# Point mutations in a minibinder against a bacterial HAD family hydrolase

The target was a bacterial HAD family hydrolase.

Target sequence: MEGKVSVTRAVFFDWFNTLALFDPPREALHSQAFLESGINVPPGELKRGLLIADRGWFEENARSRVEERGPEEQLEIGIRYEETVLAGAGIKTDRETLLKVLKQMQRLYKGVTFVLFEDVLDVLKTLTQQGLILGLLTNVNEDMDAICRRLGLEPYLNFVVTSREVGADKPSSPIFLAALERAGVDASEAVHVGDQYKMDVVGARGVGISPILIDRYNLYPEVADCPRIRVLSEIEKYLYPSP

Starting binder sequence: RERTSEDYAEELDELYDLFEEDLPDDEDFRYFVSDDDDDDREARYRGLMRLLFYYYLGFISRYS

This is the structural model for those sequences.
């Protein structure tokens, strides 16, 4: 309070696994793909395998971006992902079946839409009532304005900045700098909440924005160099420094 | 046992044939498919993996 404590004036949010998730849920999509490939496994039995497979995916992507690798490596990563999901349910299958699963997953993802986590609207409403400027920062290439209107986010989000709009993805600085400009705040007055350590935590920190890691699925219990929350309502604890 | 480039080419060709029958009427995908070069294996594999990763494995990364 002696002039060296910055007051939070803006909060920036990532999209996937921060505000939104897939509908149908991933467990249902994988269960359906397995069924269409000859493997009958209920969605409820896939949760553990999905957590393990996700960790493997993020580890691969942290070494180098999977989407920039050659198609042979990408195929192996996709096969290993689905193999890991099934192994978590105690199921082993052959490579030919896993290839069919990959095709079915691609087809099923075309029909996927977004829904909000249950805590999102109440938290955004509370933060808006506190006078905070709220922004969405996403690497998406789709029309987020239409999605936000459909999901009821429009009254609470002051702006959306996409990687398409600024020509660069997180963790690069342009999207964060655009958000600061749109909010009219200094980096020290902003907080960025996201679920990806490299994209959100490192990215925000690189421009002086205070990061919060939201880890809804407990994938990063070891992270200790920034605030880590499990649900969005915990964000308020970190928006205002203690005297 | 290590897989060869020939093993991968067979699997990728099989997947591409399956995807081709169900290719979406998607402006992004249609844009890439309009360059019809059936001798370009690399273009076929890039299209296949773009379809797979855009709608599935890469989707999460691109939305975070």
């Amino acid at each position: 309070m002696e002039g060296k404590v910055s007051v939070t004036r803006a909060v920036f949010f990532d999209w996937f696994n921060t505000l939104a998730l897939f509908d149908p849920p991933r467990e249902a999509l994988h269960s359906q793909a397995f069924l269409e490939s000859g493997i009958n496994v209920p969605p409820g039995e896939l949760k553990r395998g999905l957590l393990i497979a996700d960790r493997g995916w993020f580890e691969e992507n942290a070494r180098s971006r999977v989407e920039e690798r050659g198609p042979e490596e990408q195929l192996e990563i996709g096969i290993r992902y689905e193999e890991t999901v099934l192994a978590g349910a105690g199921i082993k299958t052959d490579r030919e079946t896993l290839l069919k699963v990959l095709k079915q997953m691609q087809r099923l993802y075309k029909g996927v839409t977004f829904v909000l986590f249950e805590d999102v609207l109440d938290v955004l409403k509370t933060l808006t009532q506190q006078g905070l400027i709220l922004g969405l920062l996403t690497n998406v290439n789709e029309d987020m304005d239409a999605i936000c209107r459909r999901l009821g986010l429009e009254p609470y989000l002051n702006f959306v900045v996409t990687s398409r709009e600024v020509g660069a993805d997180k963790p690069s600085s342009p999207i964060f700098l655009a958000a600061l400009e749109r909010a009219g705040v200094d980096a020290s007055e902003a907080v960025h909440v996201g679920d990806q350590y490299k994209m959100d935590v490192v990215g925000a920190r690189g421009v002086g924005i205070s990061p919060i890691l939201i880890d809804r699925y407990n994938l990063y219990p070891e992270v200790a160099d920034c605030p880590r929350i499990r649900v969005l309502s915990e964000i308020e604890k970190y928006l205002y420094p203690s005297p | 046992r290590e897989r060869t480039s020939e093993d991968y080419a067979e699997e990728l060709d099989e997947l591409y044939d399956l995807f081709e029958e169900d290719l979406p009427d998607d402006e992004d995908f249609r844009y890439f498919v309009s360059d019809d070069d059936d001798d370009d294996r690399e273009a076929r594999y890039r299209g296949l993996m773009r379809l797979l990763f855009y709608y599935y494995l890469g989707f999460i990364s691109r939305y975070s």

All structures and binding outcomes described here were predicted by computation rather than measured in the laboratory.

## Trial 1: G58W

The predicted binding outcome for G58W, compared with the starting design, was a loss. Gly58, in binder helix 4, had only grazed the target's Trp57, and with tryptophan in its place the binder could not be positioned reliably. The site probably lacked room for a bulky indole ring. The starting design remained the template, meaning the best design so far and the basis for the next mutation.

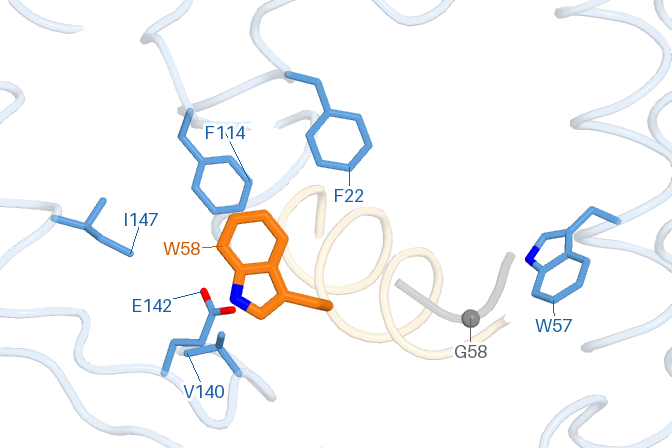
G58W laid onto the earlier design's pose, with the old side chain in gray, the new one in orange and target residues Phe22, Trp57, Phe114, Val140, Glu142 and Ile147 in blue. Dashes in these pictures mark polar contacts in a single prediction; some don't hold up in repeat predictions, and the text doesn't count them.

## Trial 2: E11D

In silico, E11D greatly raised the expected affinity for the target. Like the glutamate before it, Asp11 in binder helix 1 lay against the target's Arg95 and Leu99 and formed a salt bridge with Arg95. Elsewhere, binder Glu14 gained contact with target Leu99, and binder Leu18 with Leu99 and Lys100, while binder Tyr8 lost its hydrogen bond to target Glu76.

The shorter side chain may have let the helix settle closer while preserving the charge pair, although the contacts did not fully explain so large a gain. E11D was carried forward.

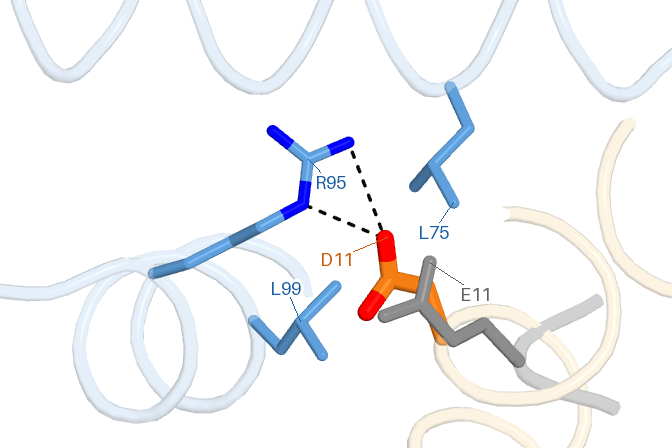
E11D with target residues Leu75, Arg95 and Leu99.

## Trial 3: L12V

Modelled binding after L12V was far worse than that of the template. Leu12, in binder helix 1, had rested on the target's Pro71 and Leu75, whereas the valine variant yielded no dependable complex. Valine is shorter and its β-branching suits helices poorly, so it may have both fallen short of this nonpolar patch and unsettled the helix. Leu12 was retained.

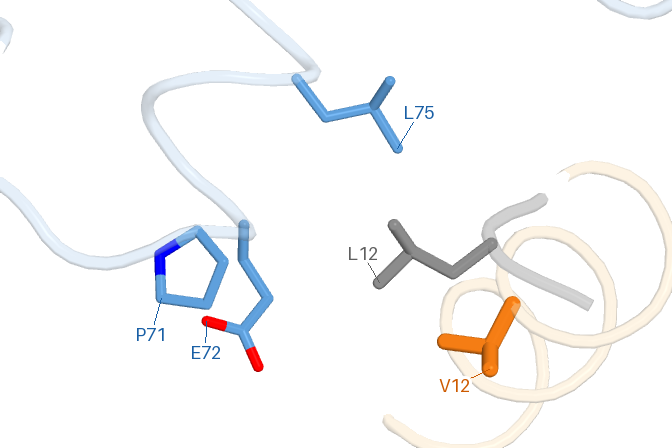
L12V with target residues Pro71, Glu72 and Leu75.

## Trial 4: L18A

The L18A variant was predicted to bind about as tightly as the template. Leu18, in binder helix 1, had touched target Leu99 and Lys100, while alanine touched Lys103 instead. Gains and losses occurred elsewhere too: binder Phe53, for example, exchanged target Trp57 for Gly78. A large nonpolar side chain thus seemed dispensable at position 18, but the mutation was not kept.

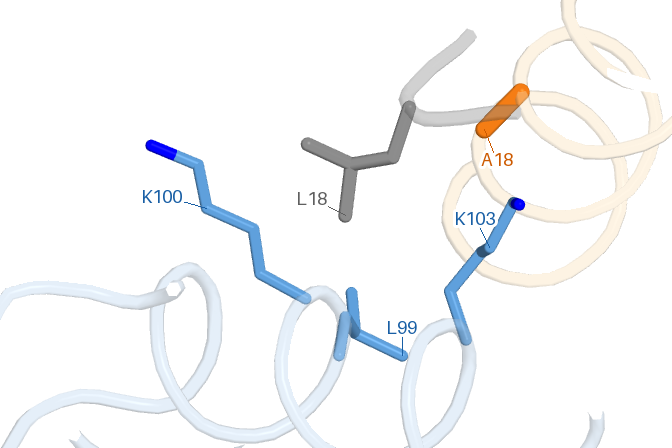
L18A with target residues Leu99, Lys100 and Lys103.

## Trial 5: L18R

The computed effect of L18R on target engagement was a large reduction relative to the template. Leucine had lain against target Leu99 and Lys100, but no trustworthy arrangement emerged with arginine. Since alanine had been tolerated, the loss of leucine was an unlikely cause. More plausibly, a long, positively charged side chain was repelled by the target's Lys100 and Lys103. The template kept Leu18.

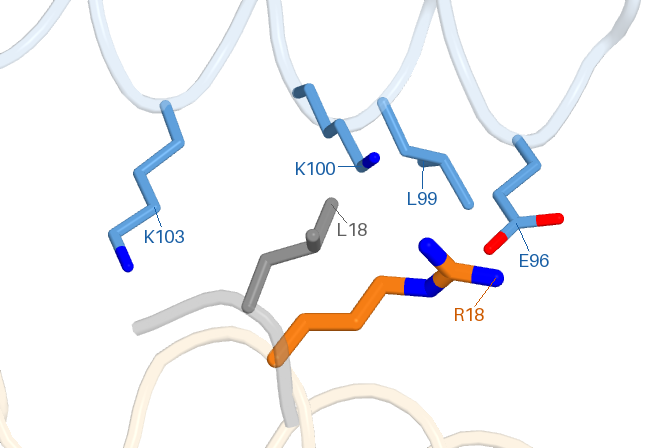
L18R with target residues Glu96, Leu99, Lys100 and Lys103.

## Trial 6: F53L

For F53L, the predicted outcome against the template was a large loss. Phe53, in binder helix 4, had contacted the target's Trp57, Val66, Glu67 and Gln74, and the leucine variant could not be placed with confidence. Leucine preserved the hydrophobic character but perhaps lacked the reach and flat face that the ring offered to this surface. The mutation was discarded.

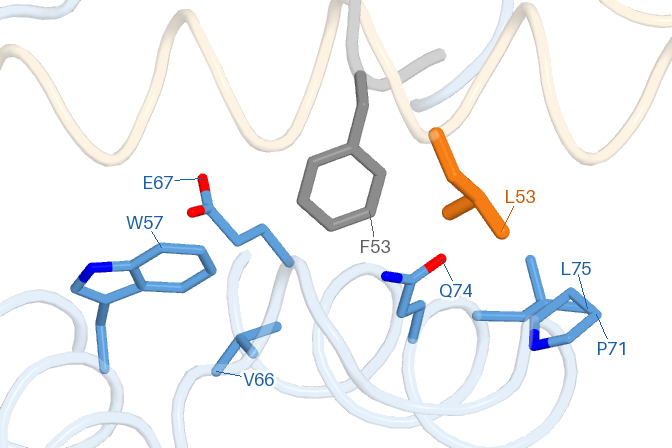
F53L with target residues Trp57, Val66, Glu67, Pro71, Gln74 and Leu75.

## Trial 7: E14F

E14F was computed to raise affinity for the target. Glu14, in binder helix 1, had touched target Leu99 while sitting close to the similarly charged Glu96. Phenylalanine lay across Glu96, Leu99 and Lys100, and the hydrogen bond from binder Tyr8 to target Glu76 returned. Binder Leu18 lost contact with Leu99, and binder Glu42 no longer lay near target Glu72.

The gain probably reflected both relief of charge repulsion and better coverage of Leu99 and the aliphatic stems of its neighbours. The template became E11D+E14F.

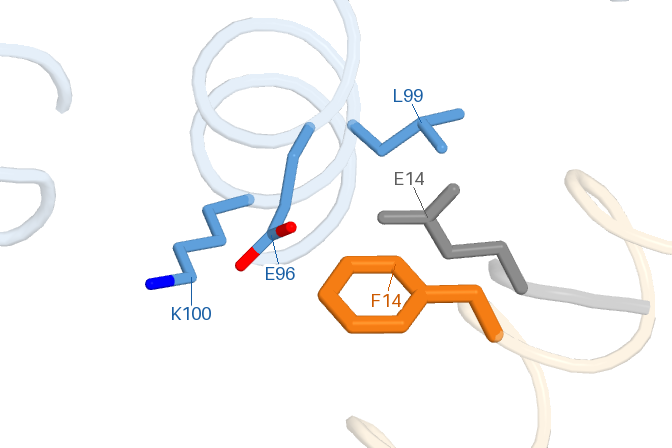
E14F with target residues Glu96, Leu99 and Lys100.

## Trial 8: Y55T

Predicted binding after Y55T was on par with that of the template. Tyr55, in binder helix 4, had leaned on the target's Gln106 and Lys110. Threonine maintained those contacts and added a hydrogen bond to Gln106, which may have offset the surface lost with the ring. The mutation was not carried forward.

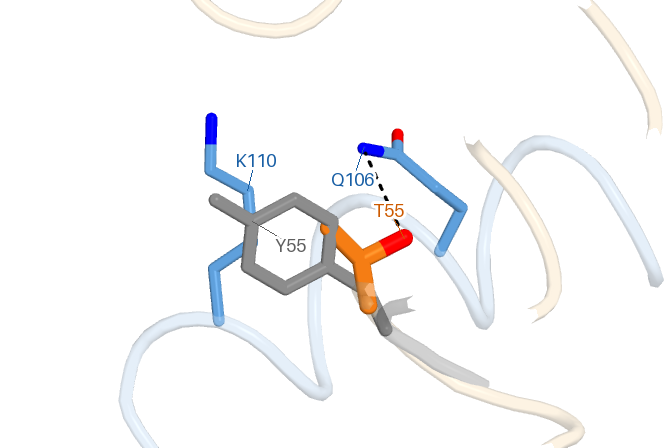
Y55T with target residues Gln106 and Lys110.

## Trial 9: L51F

In the modelled complex, the L51F variant bound more tightly than the template. Both leucine and phenylalanine at this site in binder helix 4 contacted target Gln106, so the differences lay elsewhere. Binder Leu52, Leu57 and Ile60 gained contacts with target Leu102, Tyr81 and Phe16, respectively, while binder Phe53, Phe59 and Ile60 parted from Glu67, Tyr109 and Trp57.

The larger ring may have shifted the helix into a better hydrophobic fit, since its own contact did not explain the gain. L51F joined the template.

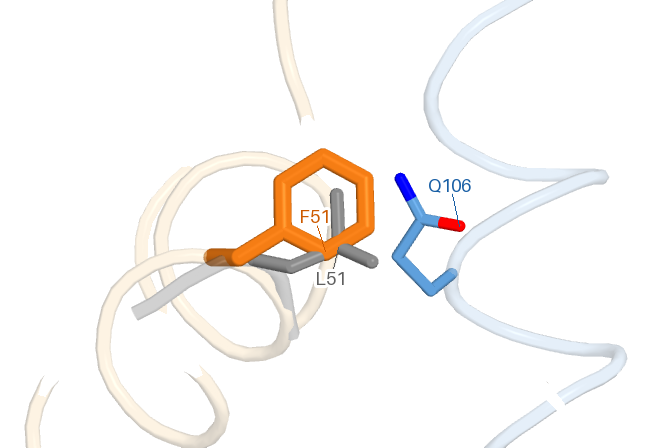
L51F with target residue Gln106.

## Trial 10: Y55F

Y55F left computed target engagement comparable to that of the template. Phenylalanine met the target's Gln106 and Lys110 as tyrosine had, while neighbours in binder helix 4 traded contacts: Phe59 regained target Tyr109, for instance, and Leu57 lost target Tyr81. Together with Y55T, this suggested that neither the phenolic hydroxyl nor the ring was essential. Tyr55 stayed.

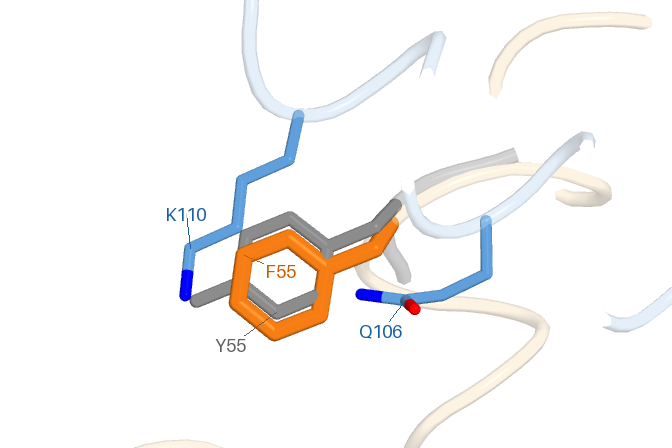
Y55F with target residues Gln106 and Lys110.

## Trial 11: F59Y

The predicted outcome for F59Y, relative to the template, was neutral. Phe59, in binder helix 4, had sat against the target's Phe22 and Val112, and tyrosine kept these partners while also reaching Tyr109. The site apparently accommodated a hydroxyl without benefiting from it, and the template was unchanged.

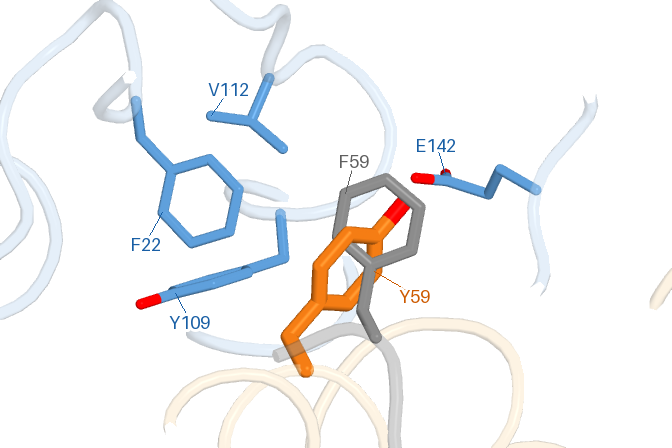
F59Y with target residues Phe22, Tyr109, Val112 and Glu142.

## Trial 12: L23F

In silico, L23F did not appreciably alter affinity. Leu23, in a binder loop, had only brushed target Gln106. Phenylalanine rested against target Arg107, and binder Tyr55 gained contact with target Tyr109. Aromatic rings can pair favourably with arginine, but a contact made from a possibly mobile loop may have contributed little. The mutation was not adopted.

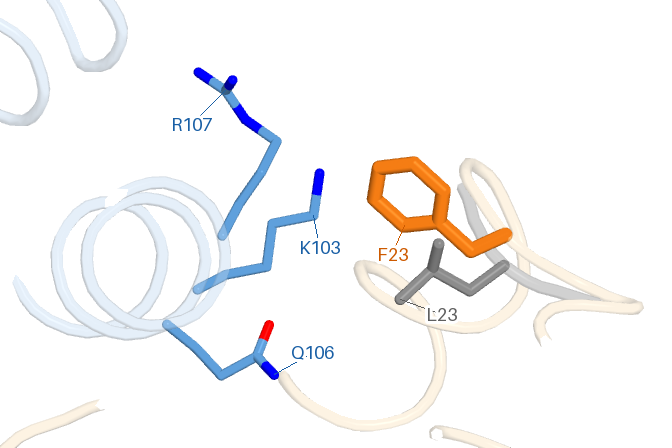
L23F with target residues Lys103, Gln106 and Arg107.

## Trial 13: L52H

Binding after L52H was predicted to be far worse than that of the template. Leu52, in binder helix 4, had nestled against the target's Leu102 and Gln106, whereas the histidine variant gave no credible binding geometry. A polar, rigid imidazole probably suited this site poorly, because burying it beside Leu102 would remove water without supplying enough hydrogen bond partners. Leu52 was retained.

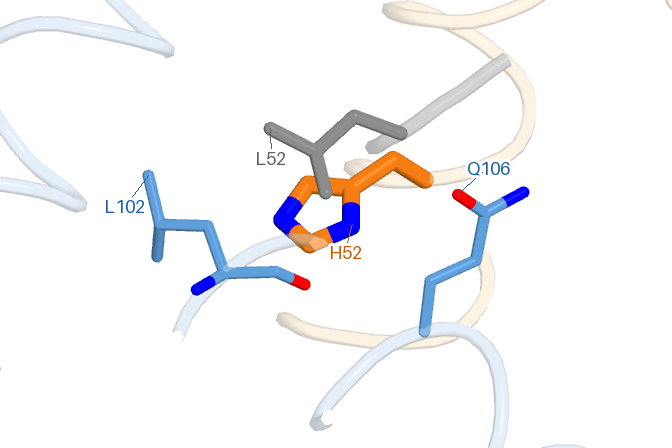
L52H with target residues Leu102 and Gln106.

## Trial 14: F51Y

The F51Y variant was expected to bind about as tightly as the template. Tyrosine preserved the contact with target Gln106. Elsewhere, binder Asp28 came against target Lys110, and binder Arg62 lost its salt bridge with target Glu67. Either aromatic ring therefore seemed to serve at position 51, and the template kept phenylalanine.

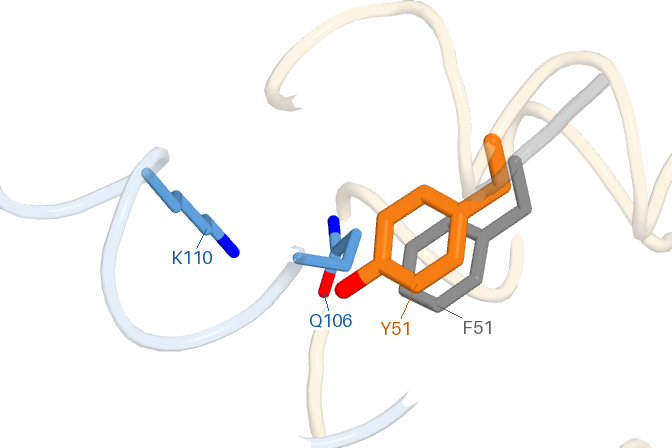
F51Y with target residues Gln106 and Lys110.

## Trial 15: D17E

With D17E, modelled target engagement was comparable to that of the template. Neither acid at this site in binder helix 1 made a lasting contact with the target, which probably explained why the extra methylene mattered little. Binder Ile60 lost its contact with target Phe58 at no evident cost. Asp17 remained.

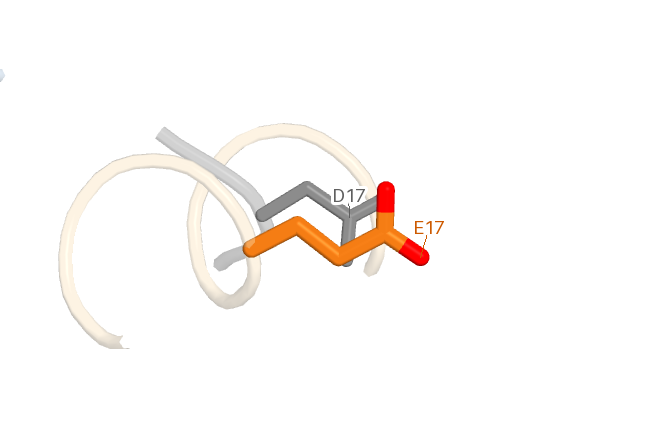
D17E, with no target residue close enough to be drawn.

## Trial 16: F53M

Against the template, the predicted binding outcome for F53M was a loss. Binder Phe53 had by now been contacting target Trp57, Gln74 and Gly78, but methionine retained only Gln74. Further along helix 4, binder Ile60 exchanged target Phe16 and Phe22 for Trp57 and Tyr81, among other shifts.

The penalty was milder than with leucine, although on a different template. Both results suggested that the surface beside Trp57 favoured an aromatic ring over an aliphatic chain. Phe53 was kept.

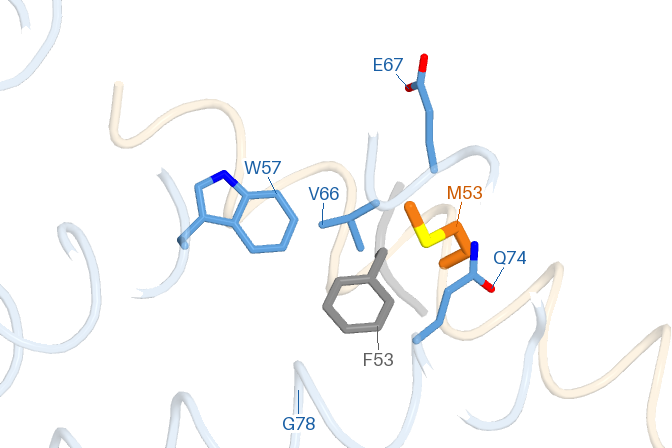
F53M with target residues Trp57, Val66, Glu67, Gln74 and Gly78.

## Trial 17: R3K

R3K was computed to leave affinity essentially unchanged. Arg3, in the binder's N-terminal loop, had touched the target's Arg95 despite their shared positive charge. Lysine reproduced both the contact and the unfavourable pairing, which was the likely reason for the similar result. The mutation was not kept.

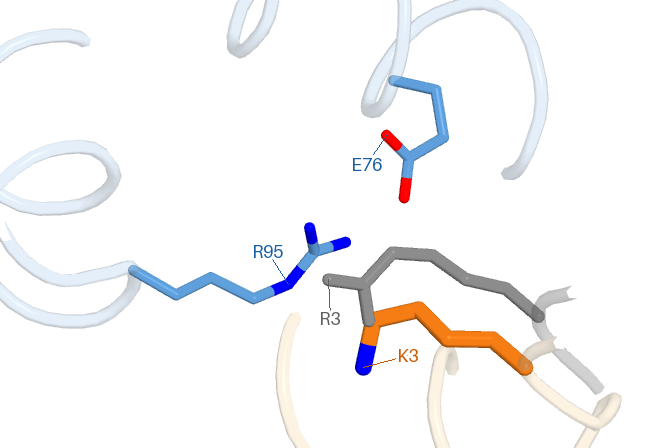
R3K with target residues Glu76 and Arg95.

## The final design: E11D+E14F+L51F

The best design overall carried E11D+E14F+L51F. It was predicted to bind far better than the starting design, and its interface was modelled with confidence.

Final binder sequence: RERTSEDYAEDLDFLYDLFEEDLPDDEDFRYFVSDDDDDDREARYRGLMRFLFYYYLGFISRYS

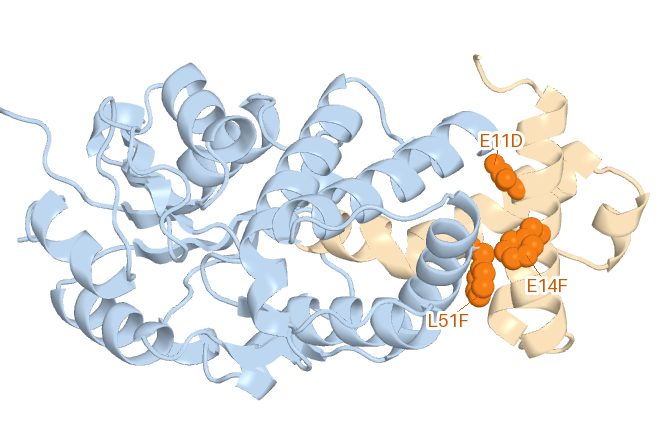
The whole final complex, with the target in pale blue, the binder in pale orange and the side chains changed by E11D+E14F+L51F as orange spheres.

## What the predictions favoured

Binder helices 1 and 4 carried most of the modelled interface. In helix 1, the predictions favoured a short acid at position 11 to pair with target Arg95, leucine at 12 against target Leu75, and phenylalanine rather than glutamate at 14 over target Glu96, Leu99 and Lys100.

In helix 4, they favoured an aromatic ring at position 51 beside target Gln106, leucine at 52 against target Leu102, and phenylalanine at 53 against target Trp57, Gln74 and Gly78. Binder Tyr56, Leu57, Ile60 and Tyr63 also met aromatic and nonpolar target residues, although no mutation tested their importance. Positions 3, 17, 23, 55 and 59 tolerated the substitutions tried without benefit, as did position 18 with alanine.

The predictions argued against tryptophan in place of Gly58, valine at 12, a polar ring at 52, aliphatic replacements at 53, and arginine at 18 near the target's lysines. Overall, they favoured close nonpolar and aromatic contacts along both helices, with charges on helix 1 that complemented their neighbours on the target.